Side-chain preferences of a minibinder against tick janus-B

An exposed valine ends the target chain, sex-regulated protein janus-B from ticks (Ixodoidea). With the isoleucine before it, this residue offers a hydrophobic grip in a site otherwise formed by strands and polar loops. A 66-residue minibinder meets this surface with two helices. All structures and binding effects described here are inferred by computation, and none has been observed experimentally.

Target sequence: MCSVTAALNNIADVNLEVGRSRYVLIKAYEKEDEDSYKYIVRGSVLAANHTEVYDKEQAALKAAGLESECVGGGYIIHLPDTKELKVYGNSQTYGKADHAKATEILKKQYPTYSSITWSNDVIV

Starting binder: QSAAAYAGMTREERLRQEDIEVNALLDRAEPIMLERAAELYAGGKPMSVDDQLRMLKEVVQELKNQ

Predicted starting complex, target first:
Amino acid sequence: MCSVTAALNNIADVNLEVGRSRYVLIKAYEKEDEDSYKYIVRGSVLAANHTEVYDKEQAALKAAGLESECVGGGYIIHLPDTKELKVYGNSQTYGKADHAKATEILKKQYPTYSSITWSNDVIV
Amino acid sequence: QSAAAYAGMTREERLRQEDIEVNALLDRAEPIMLERAAELYAGGKPMSVDDQLRMLKEVVQELKNQ
């Protein structure tokens, strides 16, 4: 177990909608101790761009007393009916996230899923 | 994404314009892909995430060719 504060423990590791989401990988950390941090995954189907996804989450993290950095983005296809996730693509604004790291986080959150994989494919 | 289309822009303006264009293309492609997926699997198994990604790539290429 990594050492994580109560504030870091209270924020979800994953918040992800069903379907195809724009996602961002976020490093959330304590203002007074940047060695107290974790990476989290946030994805939204309705967001028009990756900036909308991150700005909403940054505001929520600040309200929880945390600082953050967006360390990249992409897309996630989430099919709970078949228990599958696919992480791919990039964000023009934030660059390509470390999809392998996002996938590790997702596997911990969805241990019963049959397929959680990633690709460096950029669709456009 | 042609260099000519971006003439006279700063790097930041060009990246923002590319982001707008990418998002618009994907927003057009996704409902087409979902409609095709629903037709192919209307009484059968749902399409896998890999098949959906492959189909999305195909729709995007078709839209680019229009």

Initially, the binder's first helix runs past target Gln92, Arg22 and Arg20, while its second lies against target Leu79, Lys86 and Tyr88. Both reach target Ile123 and Val124. Each variant mutates the current lead, the best binder so far, and is compared with it.

(1) Asp19, which rests against target Gln92 from the first helix, is mutated to Pro. Predicted affinity falls, and the starting design is retained. No reliable pose emerges; proline, lacking a backbone amide hydrogen, may disturb the helix.

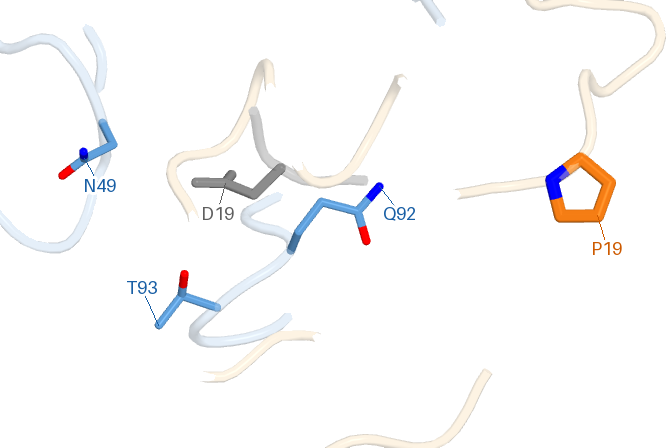
Asp19 to Pro, overlaid on the earlier pose, with the old side chain gray, the new one orange, and target Asn49, Gln92 and Thr93 blue. The close-ups each come from a single predicted structure, whose polar contacts are dashed; the description keeps to bonds found in a majority of the models.

(2) Gln52 to Tyr alters a second-helix residue that touches target Leu79. Computed binding goes up, and this variant becomes the current lead. Tyr52 keeps that contact and adds target Arg20 and Ile77, while binder Leu53 also reaches Ile77. The broad ring probably covers this largely nonpolar patch better than a flexible amide.

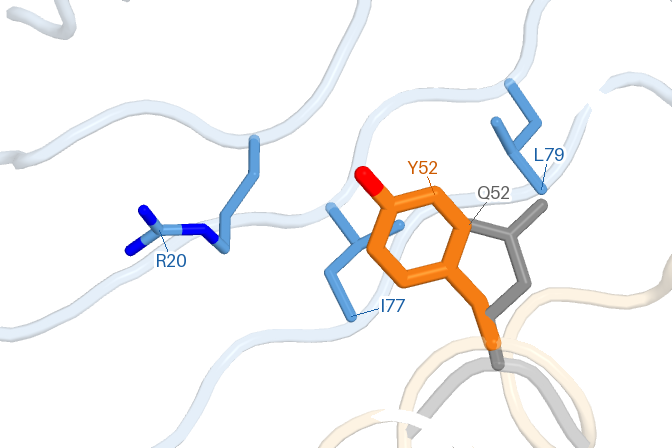
Gln52 to Tyr beside target Arg20, Ile77 and Leu79.

(3) Leu25 to Phe, Leu26 to Val and Asp27 to Ser change consecutive first-helix positions. Leu25 grazes target Val124, Leu26 lies against target Tyr75, Ile123 and Val124, and Asp27 forms a salt bridge with target Arg22. The variant is inferior by the score and is discarded. In a shifted pose, Val26 touches target Arg20 and Val124, while Phe25 and Ser27 find no lasting partner. Reduced packing and the lost charge pair may both contribute.

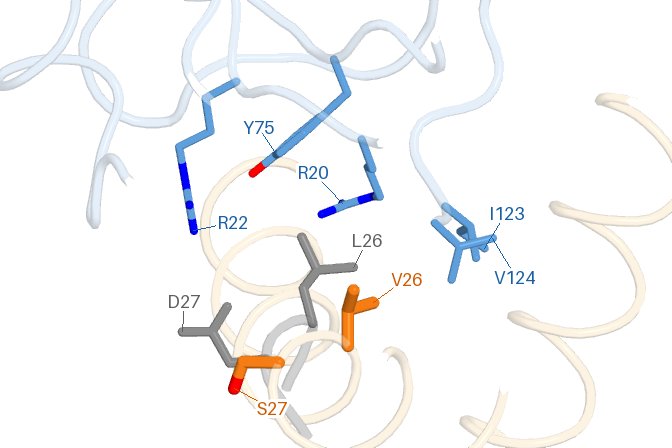
Leu26 to Val and Asp27 to Ser, with target Arg20, Arg22, Tyr75, Ile123 and Val124.

(4) Leu26 to Asp and Asp27 to Gln revisit those contacts, alongside Leu53 to Trp, where the second helix meets target Ile77, Lys86, Tyr88 and Ile123. The combination is predicted to diminish binding and is dropped. Asp26 pairs with target Arg20 and Arg22, and Trp53 extends to target Ser119 and Asp121, but binder positions 27 and 30 lose their salt bridges. The new charge pairs may merely replace old ones at the expense of hydrophobic packing.

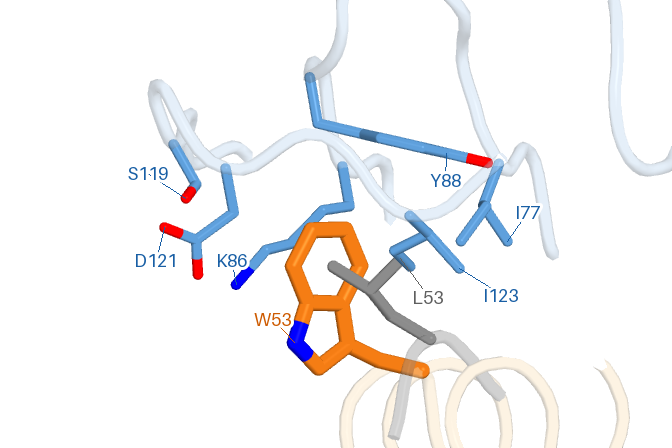
Leu53 to Trp among target Ile77, Lys86, Tyr88, Ser119, Asp121 and Ile123.

(5) Glu18 to Arg accompanies Glu30 to Asp in the first helix. Glu18 brushes target Gln92, and Glu30 lies along target Arg20 in a salt bridge. Computed binding is essentially unchanged, so the current lead stands. Arg18 rests on Gln92, and the shorter Asp30 preserves the bridge, suggesting that either acid can serve.

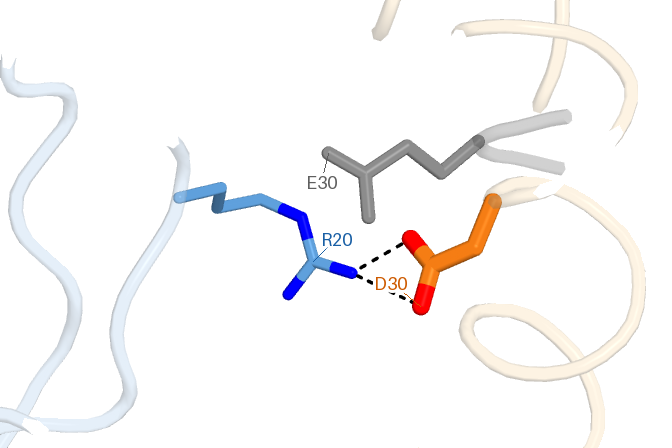
Glu30 to Asp opposite target Arg20.

(6) Ile20, a first-helix residue without a persistent target contact, becomes Glu. The mutation is predicted to boost binding and is carried forward. Glu20 hydrogen-bonds to target Asn49, and neighbouring binder Asp19 gains hydrogen bonds to the backbone and side chain of target His50. A carboxylate can accept hydrogen bonds where isoleucine cannot, which plausibly settles the helix against this polar region.

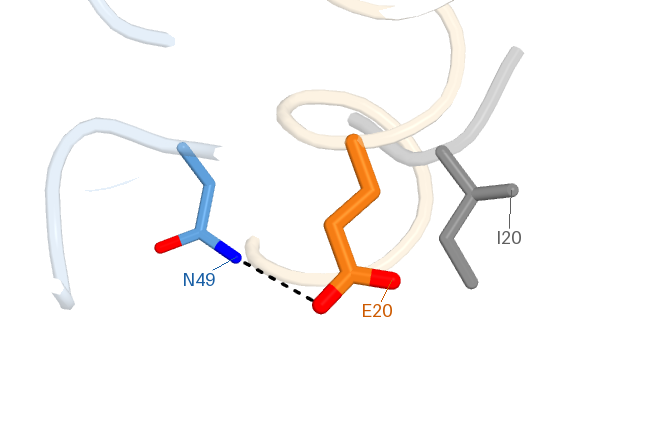
Ile20 to Glu beside target Asn49.

(7) Asp19 to Asn is paired with Asn23 to Ser, one turn along. Asp19 now hydrogen-bonds to target His50, Ser91 and the Gln92 backbone, and Asn23 to target Arg22 and Tyr75. Predicted affinity falls sharply, and neither mutation is kept. The binder shifts, leaving Asn19 only skimming target Asn90 and Gln92, although Ser23 still bonds to Arg22. Loss of the polar network is the likely cause, with each mutation's share unknown.

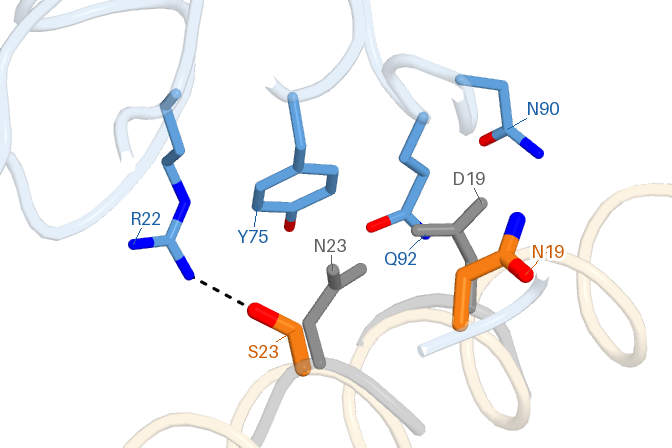
Asp19 to Asn and Asn23 to Ser near target Arg22, Tyr75, Asn90 and Gln92, with the old binder overlaid on the new pose.

(8) Asp19 to His, within the same network, comes with Val49 to Lys. Early in the second helix, Val49 contacts target Leu79, Glu84 and Lys86, and its backbone hydrogen-bonds to Glu84. This variant is far inferior by the score and is set aside. Its placement is too uncertain to interpret, though removing an acid and adding a positive charge near target Lys86 could each be costly.

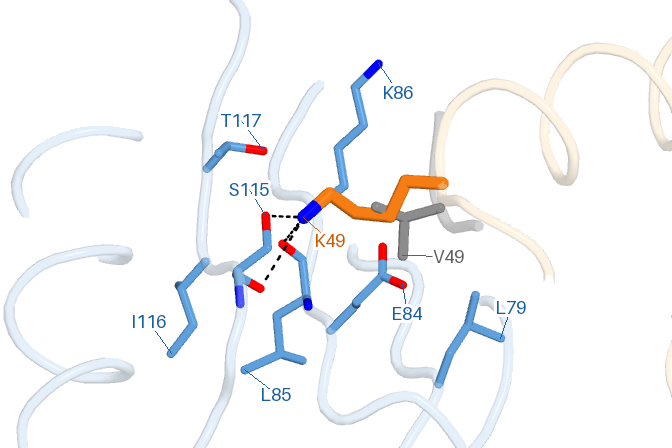
Val49 to Lys, with target residues including Leu79, Glu84, Lys86 and Thr117.

(9) Asp51 to Glu and Val60 to Leu lengthen two second-helix side chains. Asp51 has no stable target partner, whereas Val60 sits against target Ile123 and Val124. Computed binding goes down steeply, leaving the current lead in place. Leucine might crowd the target's terminus, but without a dependable pose the cause remains unresolved.

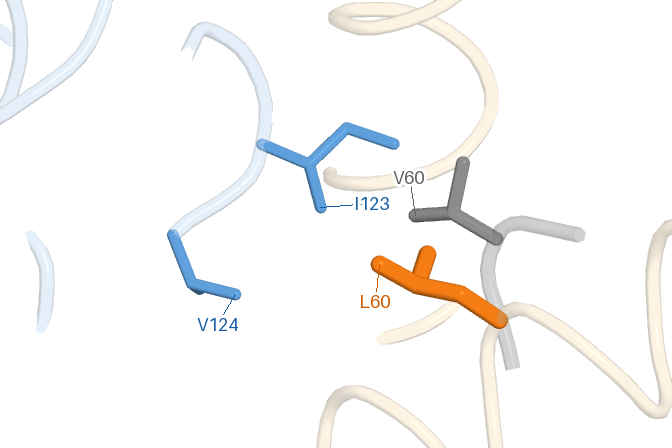
Val60 to Leu near target Ile123 and Val124.

(10) Glu18 to Lys, Leu26 to Met and Val49 to Ala are made together. Glu18 touches target Gln92, Leu26 meets target Tyr75, Ile123 and Val124, and Val49 contacts target Leu79, Glu84 and Lys86. Predicted affinity rises, and all three enter the current lead. Lys18 stays on Gln92, Met26 exchanges Val124 for target Tyr88, and Ala49 retains the backbone hydrogen bond to Glu84. Binder Arg16 also reaches target Asn49. A smaller residue at 49 and a flexible one at 26 may ease the fit, but no single mutation can be credited.

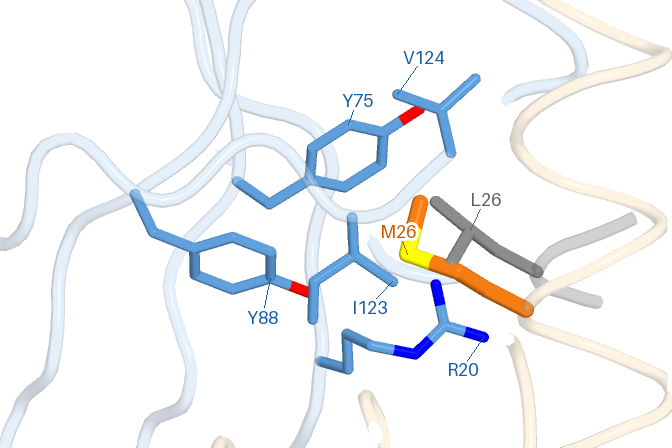
Leu26 to Met among target Arg20, Tyr75, Tyr88, Ile123 and Val124.

(11) Asp19 to Ser is combined with Ser48 to Asn in the binder's loop. Asp19 now forms a salt bridge with target Arg22 besides bonding to target His50; Ser48 only grazes target Leu79 and Glu84. The pair is predicted to be very harmful and is not adopted. No trustworthy pose results, but serine plausibly lacks the charge and reach to replace the aspartate.

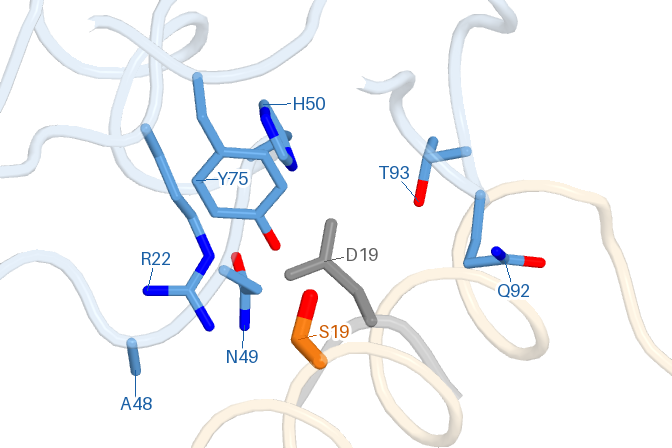
Asp19 to Ser, overlaid on the earlier pose, with target residues including Arg22, Asn49, His50 and Gln92.

(12) Asp19 to Leu, Met26 to Phe and Leu53 to Lys span both helices. Asp19 engages target Arg22, Asn49 and His50, while the contacts of both Met26 and Leu53 include target Tyr88 and Ile123. Predicted affinity falls a long way, and the current lead is unchanged. The binder docks differently, with Leu19 on target Lys86 and Tyr88, Phe26 on target Gly19, Arg20 and Ile77, and Lys53 disengaged. Rearranging polar and nonpolar groups probably spoils the original match.

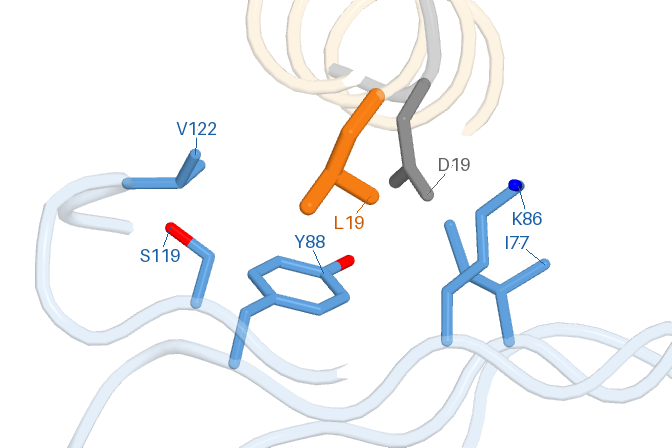
Asp19 to Leu near target Ile77, Lys86 and Tyr88, with the old binder overlaid on the new pose.

(13) Leu25 to Phe is now made alone, at a position in light contact with target Val124. Computed binding goes down, so leucine stays. Phe25 sits more fully against Val124, but binder Arg16 and Glu20 lose interactions with target Asn49, and Met26 leaves target Tyr88. The ring may gain local packing at the expense of fit elsewhere.

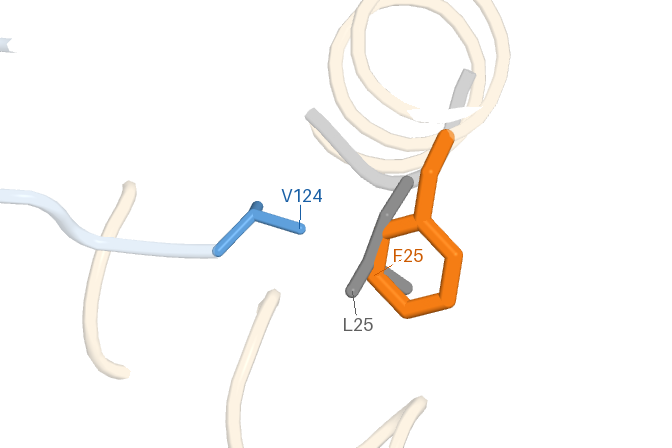
Leu25 to Phe beside target Val124.

(14) Lys18 to Leu and Met26 to Leu replace one residue touching target Gln92 and another touching target Tyr75, Tyr88 and Ile123. The pair is predicted to be harmless but offers no gain, and is not retained. Leu18 still meets Gln92, and Leu26 trades Tyr88 for target Val124. Neither lysine nor methionine appears essential, although opposing effects could cancel.

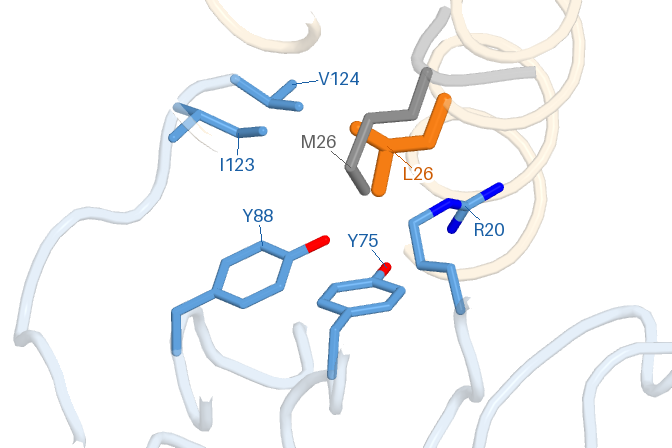
Met26 to Leu among target Arg20, Tyr75, Tyr88, Ile123 and Val124.

(15) Glu12 to Ala and Leu34 to Tyr alter first-helix residues that have no sustained contact with the target. The variant is superior by the score and becomes the current lead. Ala12 remains off the interface, Tyr34 merely brushes target Leu79, and some packing elsewhere is lost. These contacts do not explain the improvement.

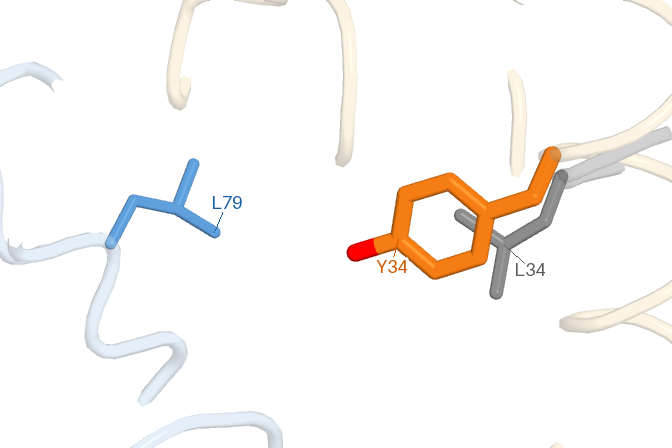
Leu34 to Tyr near target Leu79.

(16) Tyr52, now resting on target Ile77, is mutated to Leu. This is predicted to diminish binding greatly, and tyrosine is retained. Leu52 touches both target Ile77 and Leu79, yet distant binder Leu15 and Arg16 lose their hold on the target's polar loops. Since glutamine is also inferior here, the ring's size and shape may help seat the whole binder.

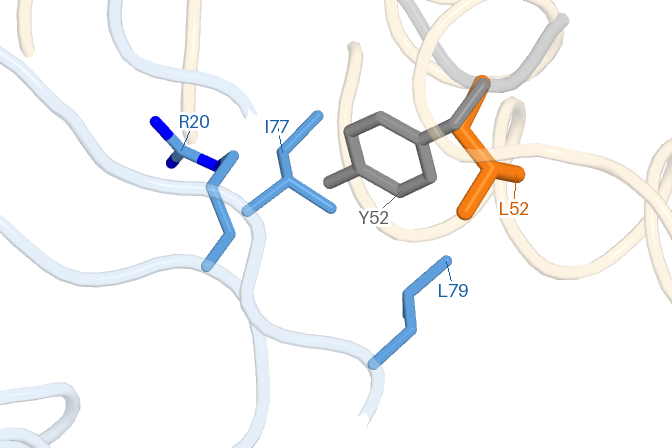
Tyr52 to Leu beside target Arg20, Ile77 and Leu79.

The best design overall is variant 15, which is far superior to the start by the score and has a confidently predicted interface. It carries Glu12 to Ala, Glu18 to Lys, Ile20 to Glu, Leu26 to Met, Leu34 to Tyr, Val49 to Ala and Gln52 to Tyr.

Final binder: QSAAAYAGMTRAERLRQKDEEVNALMDRAEPIMYERAAELYAGGKPMSADDYLRMLKEVVQELKNQ

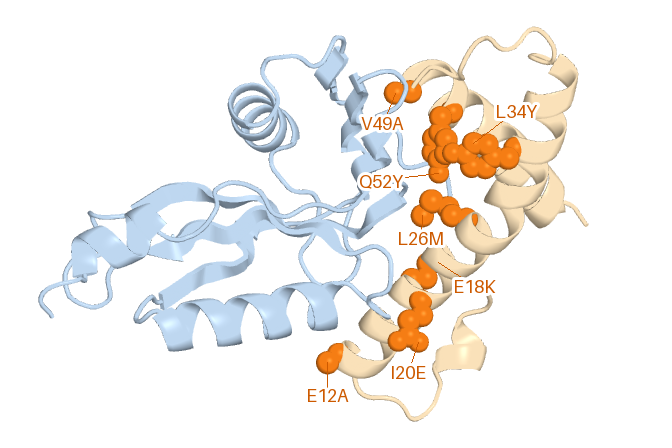
The final complex, with the target pale blue, the binder pale orange, and side chains that differ from the start as orange spheres.

The predictions favor an acidic anchor on the binder's first helix, with Asp19 against target Arg22 and His50, and Glu20 against target Asn49. Every variant replacing Asp19 is inferior, although only proline is tested alone. Further along, binder Asn23, Asp27 and an acid at 30 complement the target's arginines, while position 18 appears tolerant.

They also favor hydrophobic packing, with Tyr52 over target Ile77, Met or Leu at 26 against target Tyr75 and Ile123, Leu53 on target Tyr88 and Ile123, and Val60 on target Val124. Of these preferences, only that for Tyr52 rests on single mutations. Alanine suffices at binder position 49, whose backbone bonds to target Glu84. The predictions argue against Pro at 19, Phe at 25 and Leu at 52 and, more tentatively, against charges at 26, 49 or 53 and extra bulk at 60.